Designing a minibinder for an Arc-like protein from Rhizobium

How does a small protein cover an oily surface while accommodating the charges around it? That is the problem posed by this target, an Arc-like DNA binding domain-containing protein from Rhizobium, whose helices present aliphatic and aromatic side chains among basic and acidic ones. All structures and binding outcomes here are computed predictions, not measurements.

Target sequence: MTDQSPSRSLDKIIIRLPDGLKERIRRVAEKNDRSVNAELLVLLEKTYPSETIIDEYVRDIADLVKSYPDDQQKELWRSIVDRIKSFSQETS

Starting binder, 87 residues: SPRRFELVRADESPTEVRLTFRDEDGEDSDLVFEIDGGRLREIRMRSPALQDFLRRLFGRPVPPPPSRADRPLARMFRRYFARILRR

The two are predicted to dock like this:
């Protein structure tokens, strides 16, 4: 029916936390400048990555490059490629 | 410990940049930029581990899954692009 998934009814799970854990999560989230929900999602996405999210991630990068004037796009994607190549050499 | 990648092949042509990475287990994964007349058409990637690599390279914490176009990752890249295009 709609061409975009509504966000009002996202999947949820309910977990019970041992004493003190919620507050520890809250402190780390504050240190990272994000909500408790966002803090947990970072950990969960890292642990259980989705191919759908992977496609969206690189699609977002490409869409952002395309949002720039044509005469600037080559410099942008070239810089992304070069930085990836340079970083890969540094981690070796 | 973080996964390690080695860039083992970089193939560049007027229509494509293909970067092939090999992980610690000897498994290869490709990151492909499709190019048309100097414009970027698409980026393709099928490896979660390469996603983690890109996140480390370009920045700060992984953003939450976005529900709208106003996404933290896009904001981070805009800042990066501003530095590249600065005059």
């Amino acid at each position: 029916m709609t061409d975009q998934s509504p966000s009002r009814s996202l999947d949820k799970i309910i977990i019970r936390l041992p004493d003190g854990l919620k507050e520890r999560i809250r402190r780390v989230a504050e240190k990272n400048d994000r909500s408790v929900n966002a803090e947990l999602l970072v950990l969960l996405e890292k642990t259980y990555p989705s191919e759908t999210i992977i496609d969206e991630y690189v699609r977002d990068i490409a869409d952002l490059v395309k949002s720039y004037p044509d005469d600037q796009q080559k410099e942008l994607w070239r810089s992304i490629v070069d930085r990836i190549k340079s970083f890969s050499q540094e981690t070796s | 410990s973080p996964r390690r990648f080695e860039l083992v092949r970089a193939d560049e042509s007027p229509t494509e940049v293909r970067l092939t990475f090999r992980d610690e287990d000897g498994e290869d994964s490709d990151l492909v930029f499709e190019i048309d007349g100097g414009r970027l058409r698409e980026i393709r990637m099928r490896s979660p581990a390469l996603q983690d690599f890109l996140r480390r390279l370009f920045g700060r914490p992984v953003p939450p899954p976005p529900s709208r176009a106003d996404r933290p990752l896009a904001r981070m890249f805009r800042r990066y692009f501003a530095r590249i295009l600065r005059r």

Each design is built on the best design so far and compared with it.

Could G38D cost the binder some of its grip on the target?

Result: No, the predicted grip tightens, and the swap is kept. In a binder loop, Gly38 already hydrogen bonds through its backbone to target Trp77. Asp38 retains that bond, rests against target Lys74 and adds a backbone-to-backbone hydrogen bond with it. This extra anchor plausibly explains the gain.

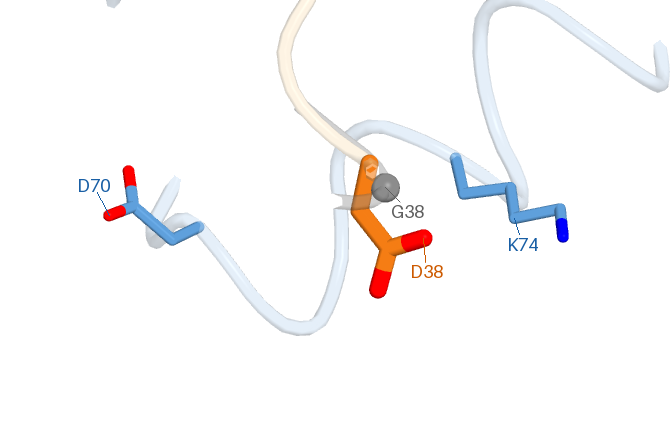
G38D near target Asp70 and Lys74, with the old residue gray, the new one orange and target residues blue. Dashes in these pictures mark polar contacts in a single prediction; the text goes by what most predictions agree on, which may be fewer bonds.

Could F53M/L57F give the binder a tighter hold?

Result: No, the modelled hold stays similar, and neither swap is kept. In the binder's first helix, Met53 meets target Phe87 as Phe53 did. Position 57 also stays on Phe87 while trading target Ile84 for Arg83, apparently an even exchange.

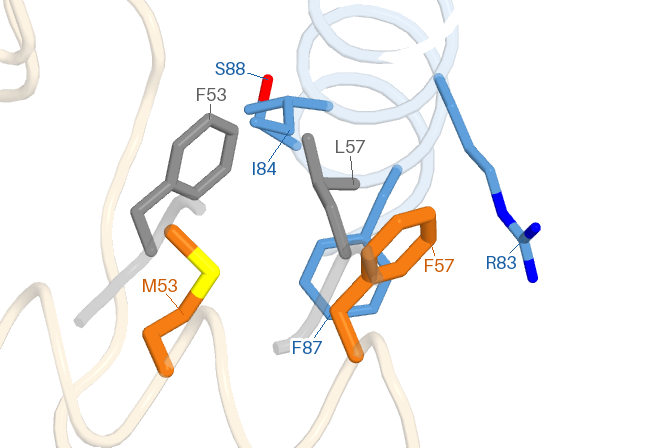
F53M/L57F beside target Arg83, Ile84, Phe87 and Ser88.

Is it true, as a colleague thinks, that E12K/R78N binds more poorly?

Result: Yes, predicted binding is far poorer, and the pair is dropped. Glu12, on the binder's first strand, had a salt bridge to target Arg78, while the binder's own Arg78, in its second helix, touched target Leu64. The variant cannot be placed reliably. Repulsion between Lys12 and the target arginine is a reasonable suspect, but either swap could contribute.

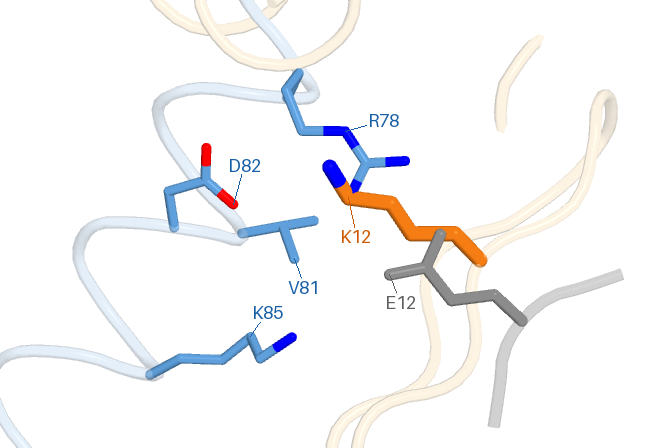
E12K overlaid on the earlier pose, near target Arg78, Val81, Asp82 and Lys85.

True or false: F53W binds less tightly than the best design so far.

Result: False; computed binding is roughly equal, so Phe53 stays. The larger ring keeps target Phe87 and reaches Ile84 and Ser88, but binder Leu54 loses target Tyr57. The gains and losses may cancel.

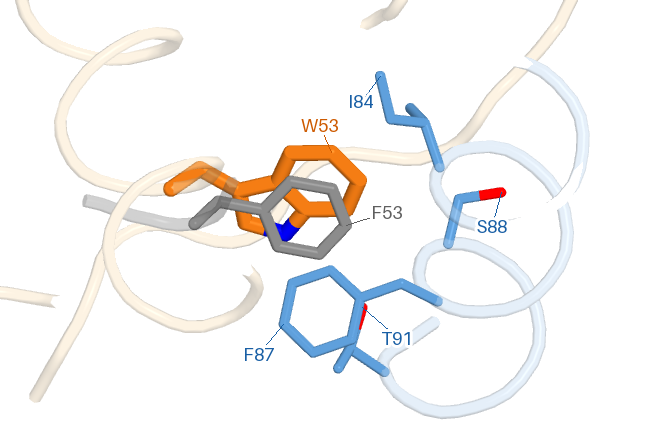
F53W beside target Ile84, Phe87, Ser88 and Thr91.

Can Q51F/F58Y be made without losing binding?

Result: Yes, binding is expected to hold steady, though the pair is not adopted. In the binder's first helix, Phe51 settles against target Ile54 and Tyr57, which glutamine only grazed. Meanwhile, binder Phe58's packing against target Ile80, Arg83 and Ile84 dwindles to a light touch on the isoleucines, perhaps because tyrosine's hydroxyl suits that oily patch poorly.

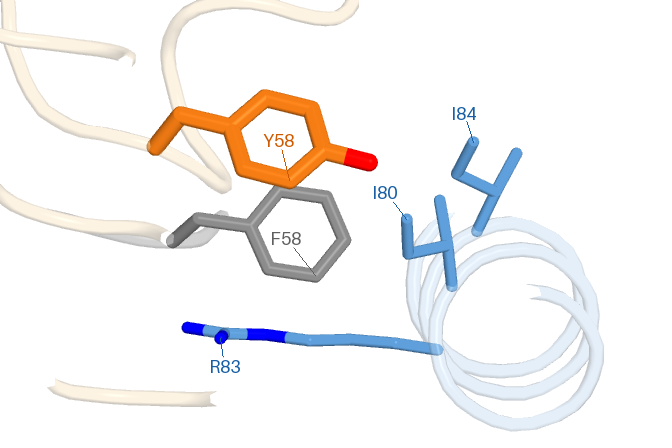
F58Y beside target Ile80, Arg83 and Ile84.

Could L57A/Y80F loosen the binder's grip?

Result: No, the modelled grip tightens, and both swaps carry forward. Binder Ala57 gives up leucine's contact with target Ile84, keeps Phe87 and gains a backbone hydrogen bond to Arg83. In the binder's second helix, Tyr80 had touched target Arg83 and hydrogen bonded to the backbone of Ser79; Phe80 instead lies against target Ser79 and Ile80. The helices may seat better, but neither swap can be credited alone.

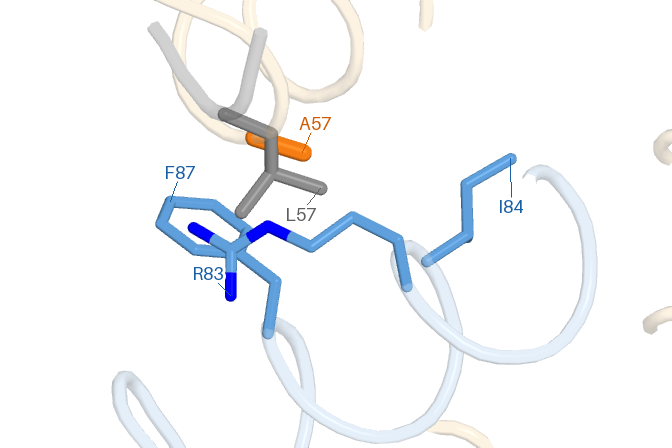
L57A beside target Arg83, Ile84 and Phe87.

Could D38G/M45N strengthen the binder's hold?

Result: No, the predicted hold is far looser, with no dependable bound arrangement, and the pair is discarded. It undoes the loop swap that engaged target Lys74 and puts a polar amide where Met45, in another binder loop, covered target Ile54 and Val58. Both losses could matter.

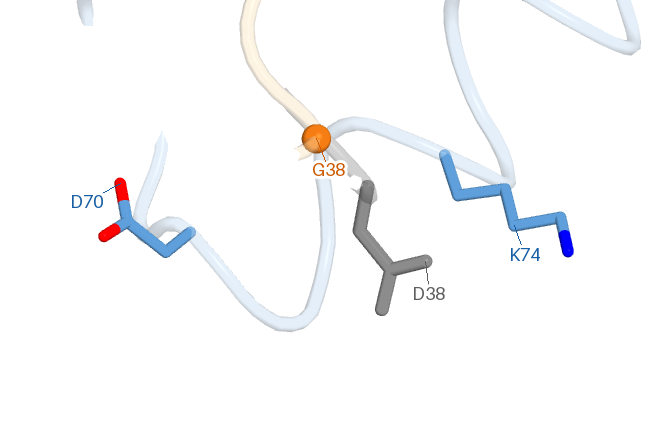
D38G overlaid on the earlier pose, near target Asp70 and Lys74.

A colleague suspects that A57M weakens binding. Does it?

Result: No, computed binding is comparable, and Ala57 remains. Methionine keeps target Phe87 but loses the backbone bond to Arg83. The binder shifts, gaining contacts with target Lys85 and shedding some with Ile84, so a small side chain here appears optional.

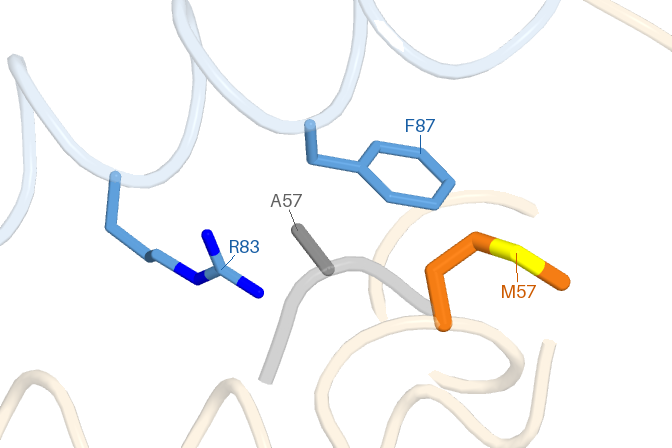
A57M beside target Arg83 and Phe87.

True or false: I35E binds the target less tightly.

Result: True, it is predicted to bind far less tightly and is dropped. Ile35, on the binder's third strand, lies against target Trp77. Glutamate still touches that ring and adds a salt bridge to target Lys74, but binder Asp38 loses its packing against Lys74 and its bond to Trp77. A new ion pair seemingly cannot repay disturbing the loop and placing charge beside the ring.

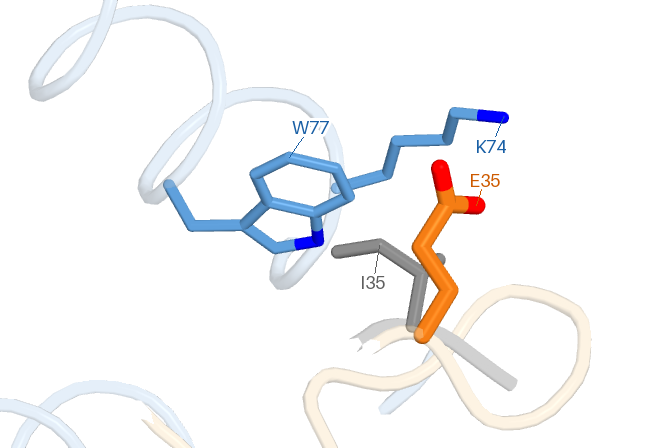
I35E beside target Lys74 and Trp77.

Can L54Y/F77L be ordered without worrying about lost binding?

Result: No, binding is expected to drop sharply, so neither swap stays. In the binder's first helix, Tyr54 keeps target Ile84 but meets Ile61 in place of Tyr57. In the second, Leu77 keeps target Ile61 but trades Ile80 for Leu64. These contacts alone do not explain so large a fall.

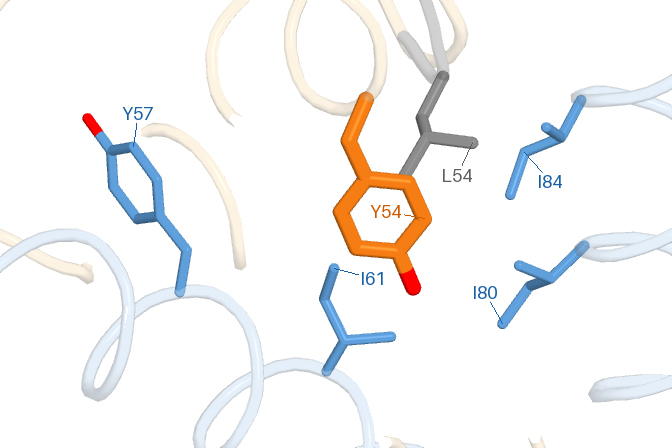
L54Y among target Tyr57, Ile61, Ile80 and Ile84.

Could F21I/M45I cost the binder some grip?

Result: Yes, the computed grip loosens, and the pair is set aside. Phe21, on the binder's second strand, reached target Ile84, whereas the shorter isoleucine makes no lasting contact. Binder Ile45 covers target Ile54 and Val58 as methionine did. The missing ring is thus the likelier cause, though it is not tested alone.

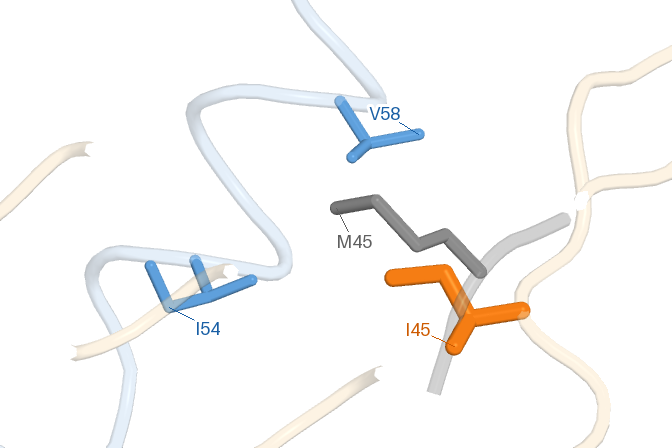
M45I near target Ile54 and Val58, with the old binder overlaid on the new pose.

Could F53I/A57E give a tighter hold on the target?

Result: No, the predicted hold is looser, and both swaps are dropped. Binder Ile53 keeps target Phe87 but loses Ser88. Glu57 forms a salt bridge with target Arg83 while surrendering alanine's backbone bond and its Phe87 contact. The charge pair may be worth less than the fit it replaces.

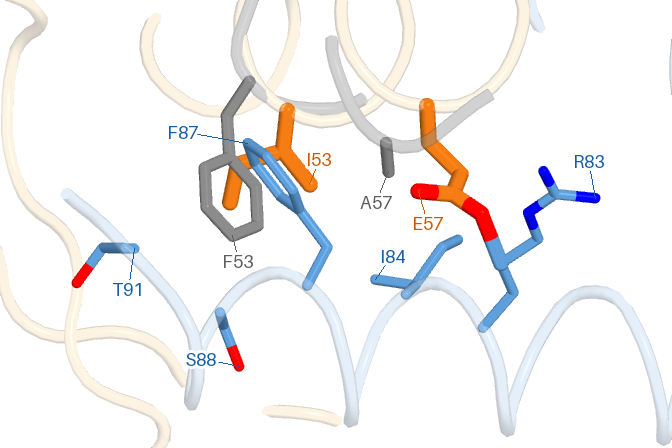
F53I/A57E beside target Arg83, Ile84, Phe87, Ser88 and Thr91.

Does D38N/L54M bind more poorly, as a colleague believes?

Result: No, modelled binding is comparable, and the best design so far stands. Binder Asn38 reproduces aspartate's contacts with target Lys74 and Trp77, suggesting that the negative charge is dispensable. Binder Met54 keeps target Ile84 and lets go of Tyr57.

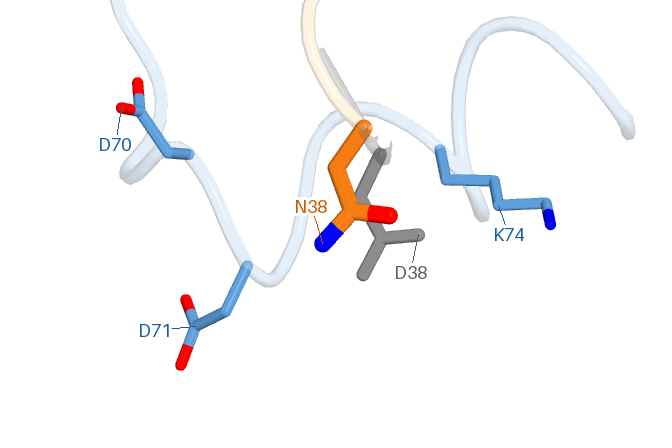
D38N near target Asp70, Asp71 and Lys74.

True or false: L40K binds less tightly than the best design so far.

Result: True; predicted binding is far weaker, with no convincing complex, so Leu40 stays. This leucine, on the binder's fourth strand, nestles among target Ala62, Val65 and Trp77 and makes a backbone hydrogen bond to Gln73. Burying lysine's charge in that nonpolar pocket is probably too costly.

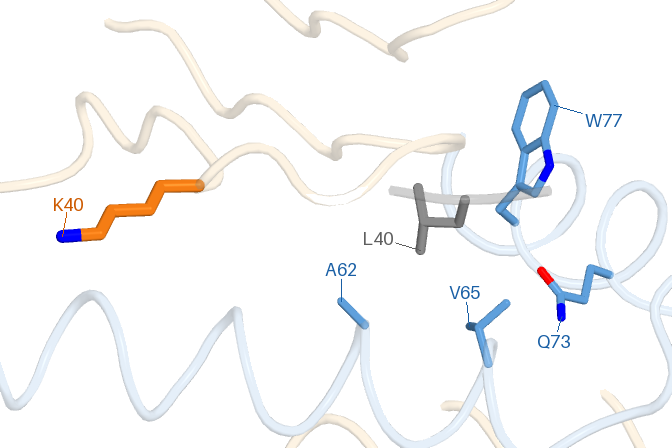
L40K overlaid on the earlier pose, among target Ala62, Val65, Gln73 and Trp77.

Can R3Q/R60Q be introduced without sacrificing binding?

Result: Yes, binding is expected to improve, and both swaps are kept. Neither of these binder loop arginines had a lasting target contact. Gln3 has none either, but Gln60 hydrogen bonds to target Tyr57. Binder Leu31 and Phe77 also pick up target Ile84 and Leu64, respectively, although binder Arg71 loses its salt bridge to target Asp60. The new bond may help, but the swaps are not tested separately.

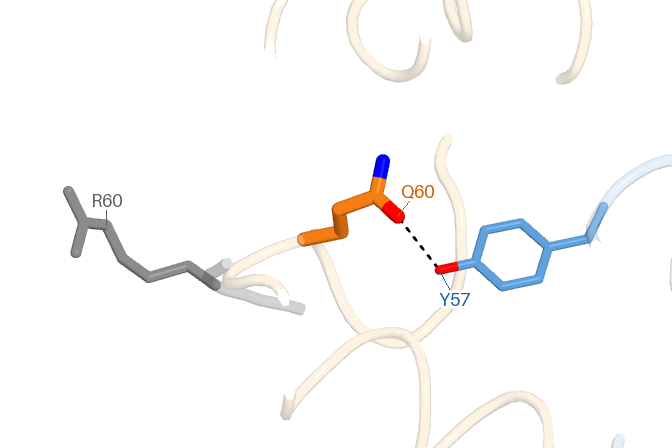
R60Q near target Tyr57, with the old binder overlaid on the new pose.

Could E12I/R68I weaken the binder's grip?

Result: Yes, the modelled grip loosens greatly, leaving the binder's placement uncertain, and the pair is rejected. Isoleucine cannot replace binder Glu12's salt bridge to target Arg78. Since Arg68, in a binder loop, had no persistent target contact, the lost acid is the more likely cause.

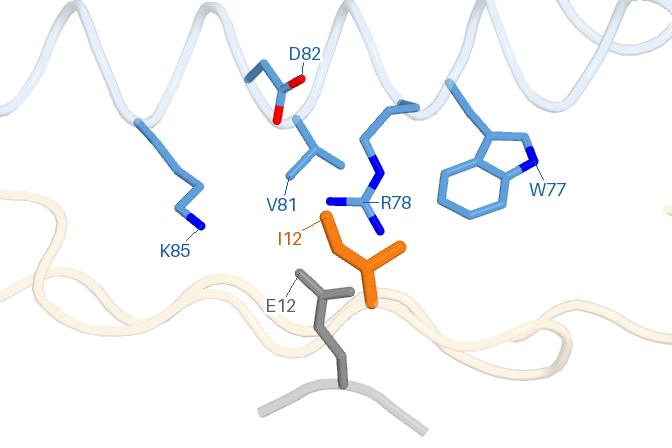
E12I overlaid on the earlier pose, near target Trp77, Arg78, Val81, Asp82 and Lys85.

The best design overall carries R3Q/G38D/L57A/R60Q/Y80F. It has a confidently modelled interface and is predicted to bind far better than the starting binder.

Final sequence: SPQRFELVRADESPTEVRLTFRDEDGEDSDLVFEIDGDRLREIRMRSPALQDFLRRAFGQPVPPPPSRADRPLARMFRRFFARILRR

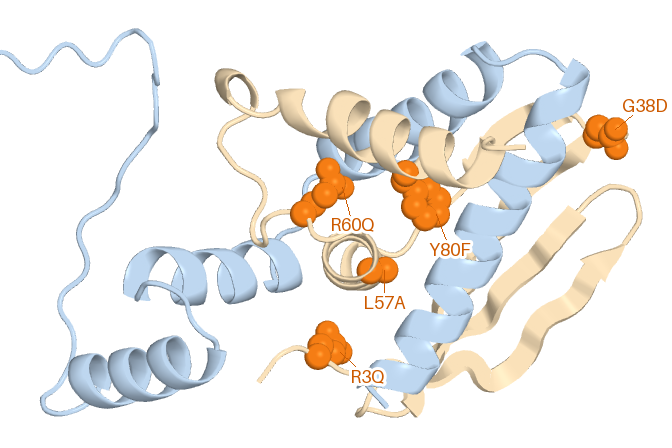
The final complex, with the target pale blue, the binder pale orange and side chains that differ from the start as orange spheres.

For this target, the predictions favor a broad nonpolar face. On the binder's strands, that means Ile35 and Leu40 against target Trp77, and probably an aromatic Phe21 reaching target Ile84. On its helices, Leu54, Phe58 and Phe77 cover the patch around target Tyr57, Ile61, Ile80 and Ile84, supported by Ala57 and Phe80 as a pair. Binder positions 53 and 57 accept several nonpolar side chains, with no evident reward for extra bulk.

Around that face, the predictions favor binder Glu12 opposite target Arg78, aspartate or probably asparagine at 38 beside target Lys74, and Gln60 by target Tyr57, tested only together with Gln3. They argue against glutamate at binder position 35 and lysine at 40. Paired swaps also warn, less directly, against removing the acid at 12, making 45 polar, putting an acid at 57, or combining Tyr54 with Leu77. A new salt bridge is no assurance of better predicted binding when it displaces packing and backbone hydrogen bonds.